Scientist: The target is a putative Gnk2-like domain-containing protein from Pentapetalae, possibly just one domain of it: MLKYADVDFIGQIDNANKIYMWNAQEVDNPTPFNEKVTELLSGLSTTASSSNPKLYATGEVELYKSTKLYGLVQCTRDVSETDCKTLLDGAISELPDCCDAKRGGRVVGGSCNFRYEIYPFVDS

The starting binder is a nanobody, numbered sequentially along its chain: QVQLVESGGGLVRTGGSLRLSCAASGSNFRHRTRKWYRQAPGLQREWIATIYSTGNPSYASSVEGRFTGSRENEETVYLYLNNLEPEDTAVYYCEVADFRERRRYWGQGTQVTVSS

Predicted complex (target, then binder):
Amino acid sequence: MLKYADVDFIGQIDNANKIYMWNAQEVDNPTPFNEKVTELLSGLSTTASSSNPKLYATGEVELYKSTKLYGLVQCTRDVSETDCKTLLDGAISELPDCCDAKRGGRVVGGSCNFRYEIYPFVDS
Amino acid sequence: QVQLVESGGGLVRTGGSLRLSCAASGSNFRHRTRKWYRQAPGLQREWIATIYSTGNPSYASSVEGRFTGSRENEETVYLYLNNLEPEDTAVYYCEVADFRERRRYWGQGTQVTVSS
Repeated sequence: MLKYADVDFIGQIDNANKIYMWNAQEVDNPTPFNEKVTELLSGLSTTASSSNPKLYATGEVELYKSTKLYGLVQCTRDVSETDCKTLLDGAISELPDCCDAKRGGRVVGGSCNFRYEIYPFVDS
Repeated sequence: QVQLVESGGGLVRTGGSLRLSCAASGSNFRHRTRKWYRQAPGLQREWIATIYSTGNPSYASSVEGRFTGSRENEETVYLYLNNLEPEDTAVYYCEVADFRERRRYWGQGTQVTVSS
């Protein structure tokens, strides 16, 4: 049996309309990795919600030589910038619960979502 | 293991207010996001509020503007129920999730009854 999940592990969406997904593979050095994930996504949350009509931001940061961390945050167009920031920061605060040390994570809610991976996933 | 205890329910007249509390004990779960649900007789359990670890709240549209959630500390969150209506009559539950074990932990609930 593979140790790695290639499907969503949380099929359980609580009734708050959120889907939590993570890559079962873990990183070797969790603390600095988790800090980089939070830093990247929090920065993107600010970018997406500051004079940004699309309420959308992507970015990347270097982890190691030849390895980068990629992030995406987004809110639906029907929320205000203030609400977008609040929703994204709330979802990001759940990272220790769902995604501690995981090589990838994604939370999709009714009004906002984020994703991070150690591989590129945004079409260019 | 986590234990969740809801309290503060009771009988109140239309237009009244109550404060519910949810206390969590047990390692590894006290700091986590806490969620409020309610279940009226014969209906499915309905999400009504989320209180993140940061203290920031989020609400279902059915209660926004009337209910206010807050976090006092890692262990205890509150839900303030204002301008109560008979349709708010339900057992109110709080919940914390264990994503790794794919489990949800609930308290036993606290009954709120709103009379005309």

Where do they meet?

Colleague: The target's site spans a strand and loop region, including I13, N15, K18, Y20 and W22, and a helical stretch from D83 to C98. The nanobody approaches with its three CDR loops and some framework residues. All structures and outcomes here are computed predictions, untested by experiment.

Scientist: In the first trial, does F99L, in the binder's CDR3, favour binding or disfavour it?

Colleague: It is predicted to favour it. Phenylalanine rests against target Y20, W22, D97 and C98; leucine trades the W22 contact for Q12 and keeps the rest. The patch evidently accepts a branched hydrophobic side chain, though the contacts don't explain the gain. This becomes the parent sequence, the best so far, against which the next trial is judged.

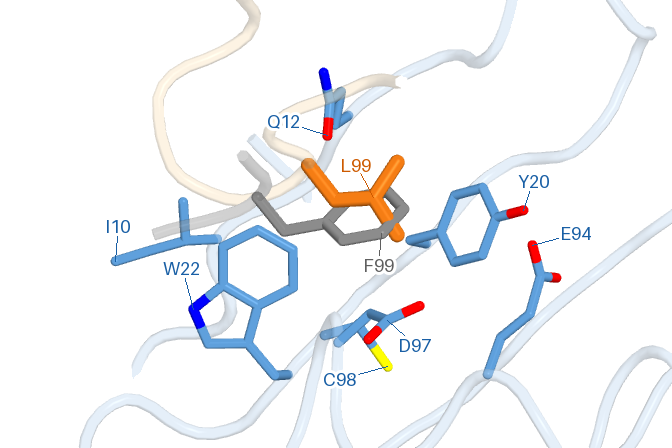
F99L near target Q12, Y20, W22, D97 and C98, with the old side chain gray, the new one orange and target residues blue. Throughout, dashed lines are the polar contacts of just the one model drawn; the text goes by what most predictions agree on, which may be fewer bonds.

Scientist: Is binding diminished in the G55A+R104I variant?

Colleague: No, it is predicted to be enhanced. In CDR2, alanine reaches target D89, where glycine had no steady contact. In CDR3, arginine lay against target N15, while isoleucine only grazes D14. Binder K35 swaps its salt bridge with target D14 for hydrogen bonds to N15, and binder L99 gains target I13. Neither mutation can be credited alone, and both enter the parent sequence.

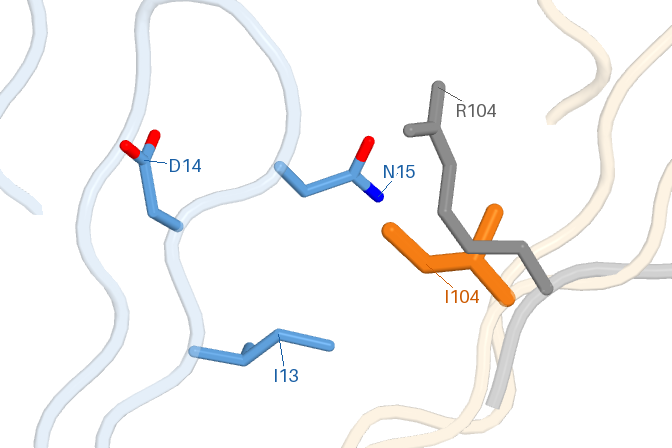
R104I beside target I13, D14 and N15.

Scientist: Tell me plainly whether Y52G+R100Q helps or harms binding.

Colleague: It harms predicted binding badly, leaving no reliable bound arrangement. In the parent sequence, Y52 of CDR2 hydrogen-bonds to target K18 and lies against G90 and E94, while R100 of CDR3 touches target C98. Glycine removes the tyrosine's whole side chain and glutamine removes a charge, but their effects aren't separated here.

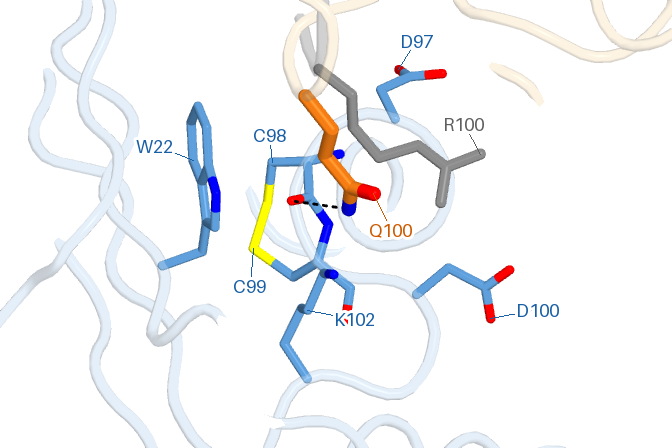
R100Q near target D97, C98, D100 and K102.

Scientist: Does R32E+Y52H improve binding?

Colleague: No, predicted binding is far worse, and the model cannot place the binder with confidence. R32, in CDR1, forms a salt bridge with target D97, so glutamate would bring like charges together. Histidine is shorter than tyrosine and may fall short of target K18. Either could be responsible.

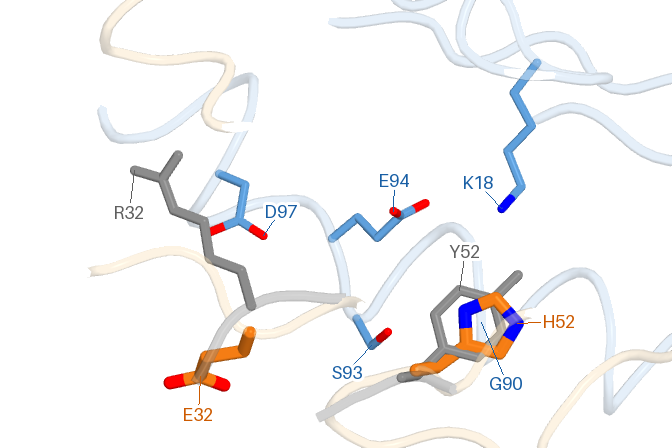
R32E+Y52H overlaid on the parent's pose, near target K18, G90, E94 and D97.

Scientist: Could Y52N give the binder a tighter hold?

Colleague: No, a much looser hold is predicted, with no trustworthy placement. This time position 52 changes alone. Asparagine can hydrogen-bond, but presumably lacks the reach for target K18 and the broad face that covers G90 and E94.

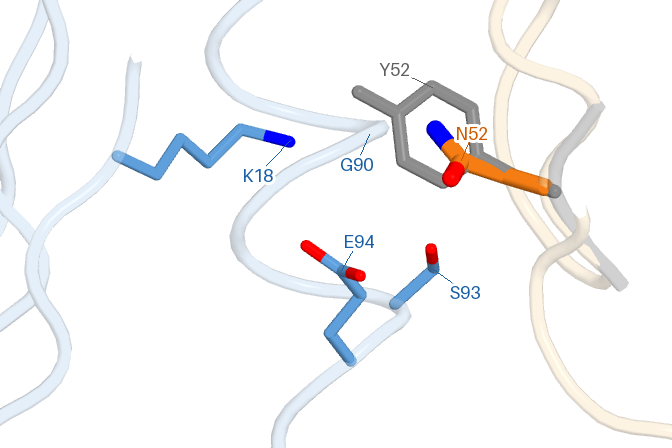
Y52N overlaid on the parent's pose, near target K18, G90 and E94.

Scientist: Does K35S, in CDR1, favour binding or disfavour it?

Colleague: The prediction favours it. Lysine's hydrogen bonds to target N15 and A16 disappear, and serine merely brushes A16. However, the binder's framework engages that loop: Y37 hydrogen-bonds to the A16 backbone, and W47 meets A16 and N17. A smaller side chain may let the loop settle against the framework, even though binder R32 loses its salt bridge to target D97. K35S joins the parent sequence.

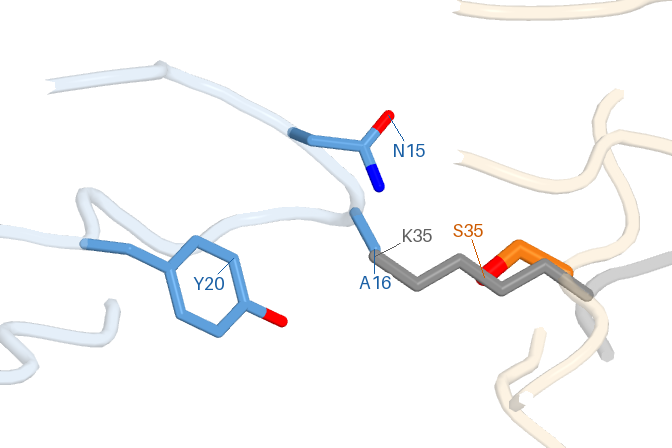
K35S beside target N15, A16 and Y20.

Scientist: Is binding diminished in the L99M variant?

Colleague: Yes, greatly diminished in the prediction. Methionine touches the same target residues as leucine, I13, Y20, D97 and C98, although binder R100 loses target C98. That hardly explains so large a drop. Perhaps the flexible, unbranched chain fills the space less well.

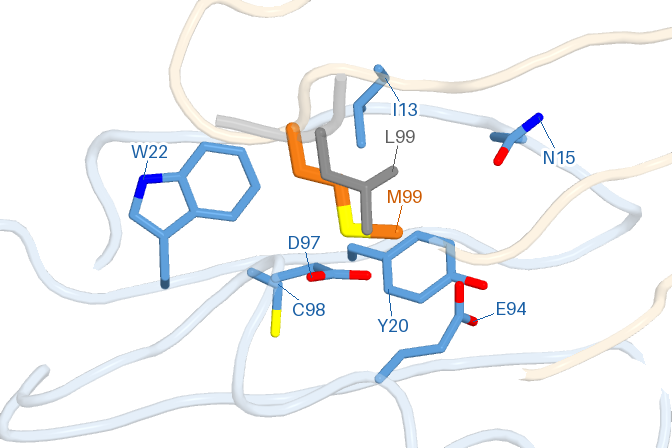
L99M among target I13, Y20, D97 and C98.

Scientist: Does Y52F help or harm, plainly put?

Colleague: It harms predicted binding severely, and no convincing complex emerges. Phenylalanine retains the ring that lies against target G90 and E94 and lacks only the hydroxyl. That suggests the hydrogen bond to target K18 is a key part of the tyrosine's contribution.

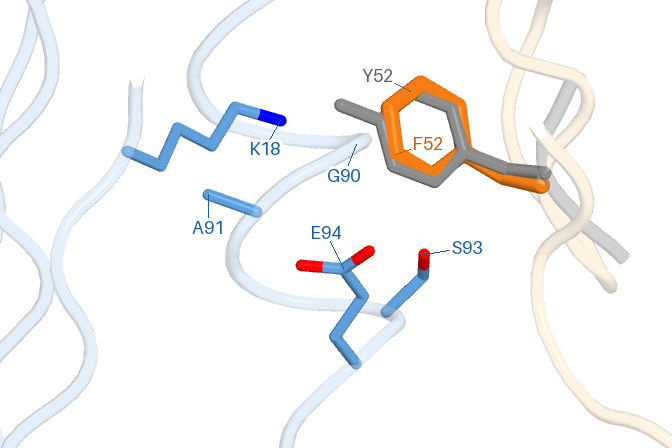
Y52F near target K18, G90 and E94.

Scientist: Does S58I, in CDR2, improve binding?

Colleague: No, it makes predicted binding far worse. Serine just skims target L87, whereas isoleucine presses against T86. Meanwhile binder Y37 loses its hydrogen bond to target A16, W47 loses target N17, and L99 loses target I13. The added bulk may nudge the binder out of position.

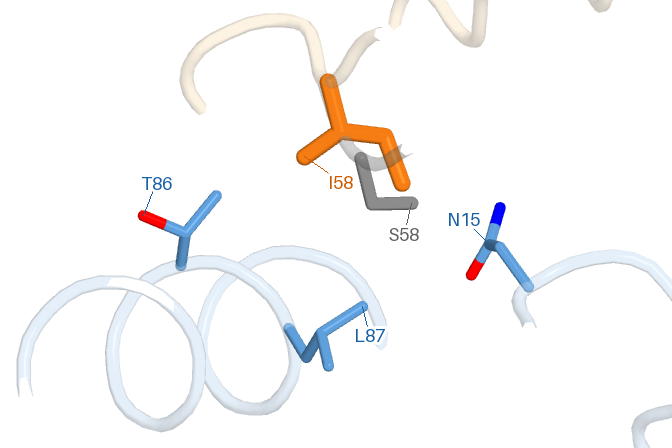
S58I near target T86 and L87.

Scientist: Could N56Y+L99F give a tighter hold?

Colleague: Yes, a tighter hold is predicted. At CDR2 position 56, tyrosine only brushes target T86, as asparagine did. The restored F99 keeps leucine's partners and adds target W22, which binder R102 now touches too. Binder Y37 moves its hydrogen bond from the target's A16 backbone to that of N15, and binder E95 meets N15, while the binder's W47 and R100 lose target A16 and C98, respectively. Both mutations pass into the parent sequence.

Scientist: Yet leucine came out ahead earlier.

Colleague: In a different background. The preference may depend on the surrounding mutations, or N56Y may supply the gain; this trial can't distinguish them.

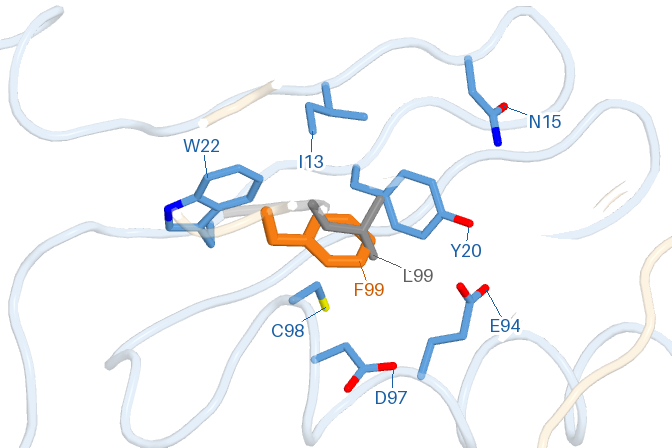
L99F among target I13, Y20, W22, D97 and C98.

Scientist: Does T50W, in CDR2, favour binding or disfavour it?

Colleague: It strongly disfavours predicted binding, and the binder's position becomes uncertain. Threonine makes only glancing contact with target N17 and K18. Light contact need not mean spare room, and tryptophan probably crowds the loop that binder Y52 also engages.

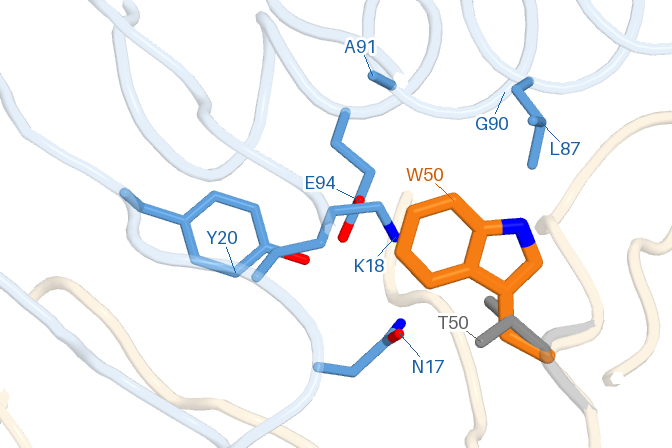
T50W overlaid on the parent's pose, near target N17, K18 and Y20.

Scientist: Is binding diminished with Y52L+R103N?

Colleague: Yes, sharply, according to the prediction, which finds no dependable fit. R103, in CDR3, only grazes target I13, whereas leucine at 52 cannot hydrogen-bond to target K18. The earlier single substitutions make Y52L the likelier cause, but R103N may contribute.

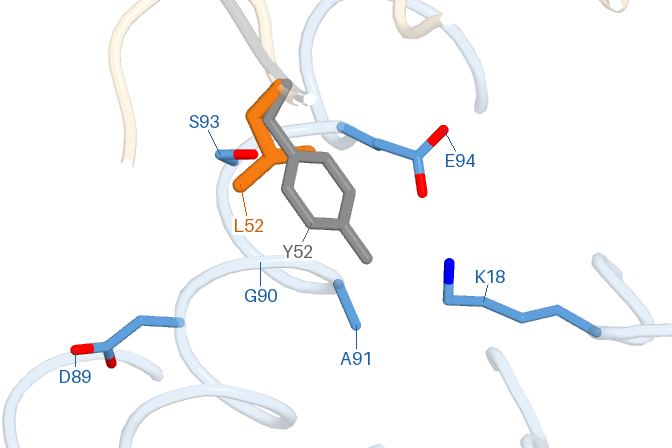
Y52L overlaid on the parent's pose, near target K18, G90 and E94.

Scientist: Tell me plainly whether Y52R helps or harms.

Colleague: It harms predicted binding greatly, again without a credible complex. Arginine has length and could in principle pair with target E94, but it gives up the aromatic ring and would bring positive charge near target K18.

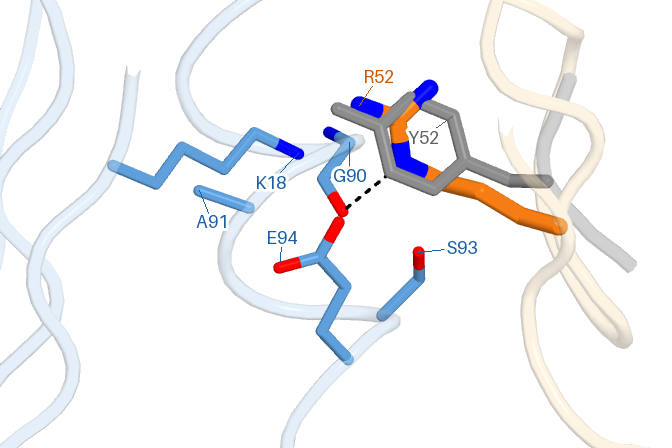
Y52R near target K18, G90 and E94.

Scientist: Does F99G improve binding?

Colleague: No, predicted binding is much worse, and the model settles on no firm arrangement. Glycine offers no side chain to lie against target I13, Y20, W22, D97 and C98. It probably leaves that largely hydrophobic patch uncovered and may also loosen CDR3.

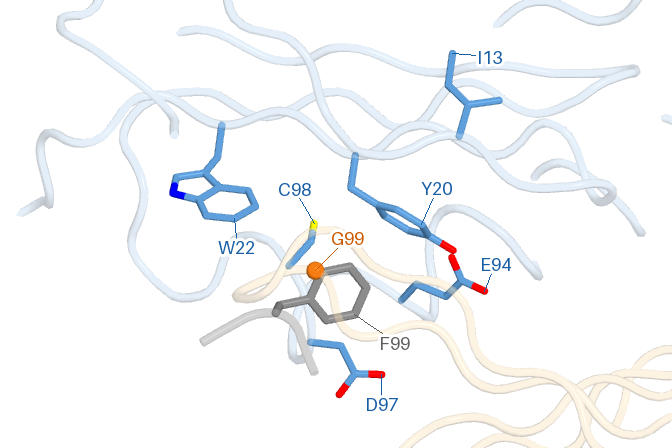
F99G among target I13, Y20, W22, D97 and C98.

Scientist: Could A97T, in the binder's CDR3, tighten the hold?

Colleague: No, the predicted hold stays similar. Threonine keeps alanine's contact with target I13 and adds a hydrogen bond to N15, while binder Y37 gains contact with target A16. The new bond may only repay the cost of taking polar groups out of water. The parent sequence keeps alanine.

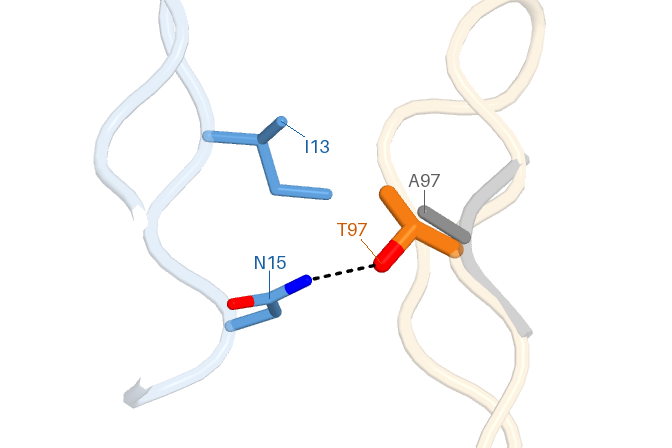
A97T beside target I13 and N15.

Scientist: Does R102F, also in CDR3, favour binding or disfavour it?

Colleague: It is predicted to disfavour it. Phenylalanine keeps arginine's contact with target W22 and adds G11, and binder R32 regains its salt bridge to target D97, so the contacts don't explain the decline. Arginine's positive charge may suit the tryptophan ring better than another aromatic does.

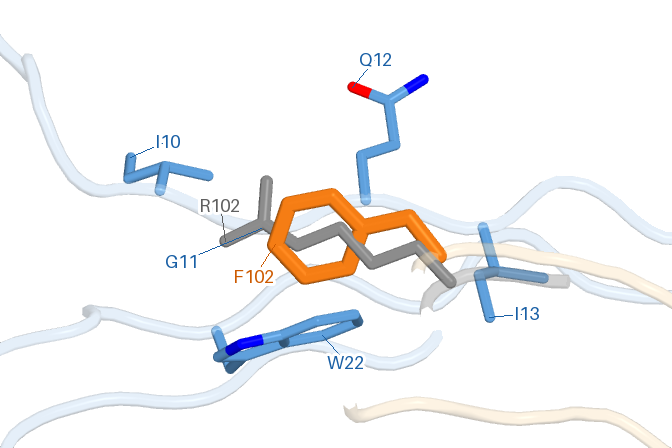
R102F near target G11 and W22.

Scientist: Is binding diminished in the R30K+A55G variant?

Colleague: Yes, predicted binding falls steeply, with no assured placement. R30, in CDR1, skims target P96 and D97, and A55 lightly touches target D89, G90 and S93. Lysine keeps the charge, and earlier designs had glycine at 55, so the size of the loss is hard to explain or assign to either mutation.

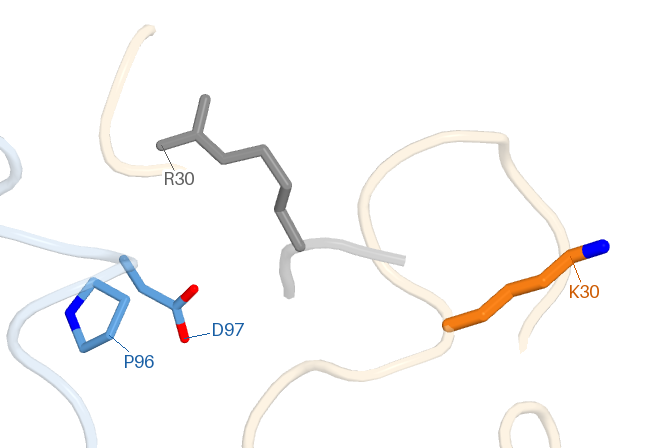
R30K overlaid on the parent's pose, near target P96 and D97.

Scientist: Which design comes out best overall?

Colleague: The parent sequence established by N56Y+L99F: QVQLVESGGGLVRTGGSLRLSCAASGSNFRHRTRSWYRQAPGLQREWIATIYSTAYPSYASSVEGRFTGSRENEETVYLYLNNLEPEDTAVYYCEVADFRERRIYWGQGTQVTVSS

It differs from the start by K35S+G55A+N56Y+R104I, with position 99 back to phenylalanine. Its predicted binding is far better than the starting design's, and its interface is modelled confidently, although framework E64 sits near the like-charged target D83.

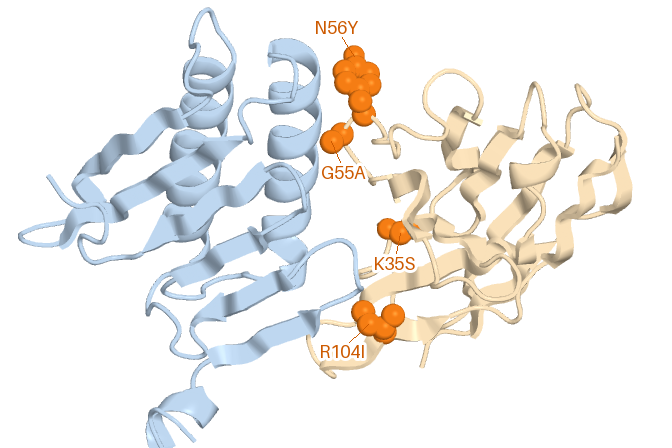
The final complex, with the target pale blue, the binder pale orange and side chains that differ from the start as orange spheres.

Scientist: So what does this target want from a binder?

Colleague: The predictions favour two anchors. One is tyrosine at binder position 52, hydrogen-bonding to target K18 and lying against G90 and E94; every variant replacing it fares far worse. The other is phenylalanine or leucine at 99, depending on context, covering the patch around target Y20 and C98.

Around these, binder T33 meets target E94, A97 and I104 meet target I13, and R102 is preferred to phenylalanine against target W22. The target's N15 to N17 loop rests against binder Y37, W47 and E95, with serine favoured over lysine at 35. Alanine at 55, tyrosine at 56 and isoleucine at 104 are supported only in combinations.

The predictions argue against tryptophan at 50 and isoleucine at 58, where small polar side chains do better, and against methionine or glycine at 99. They also caution against adding contacts for their own sake, since an extra hydrogen bond or salt bridge need not improve predicted binding.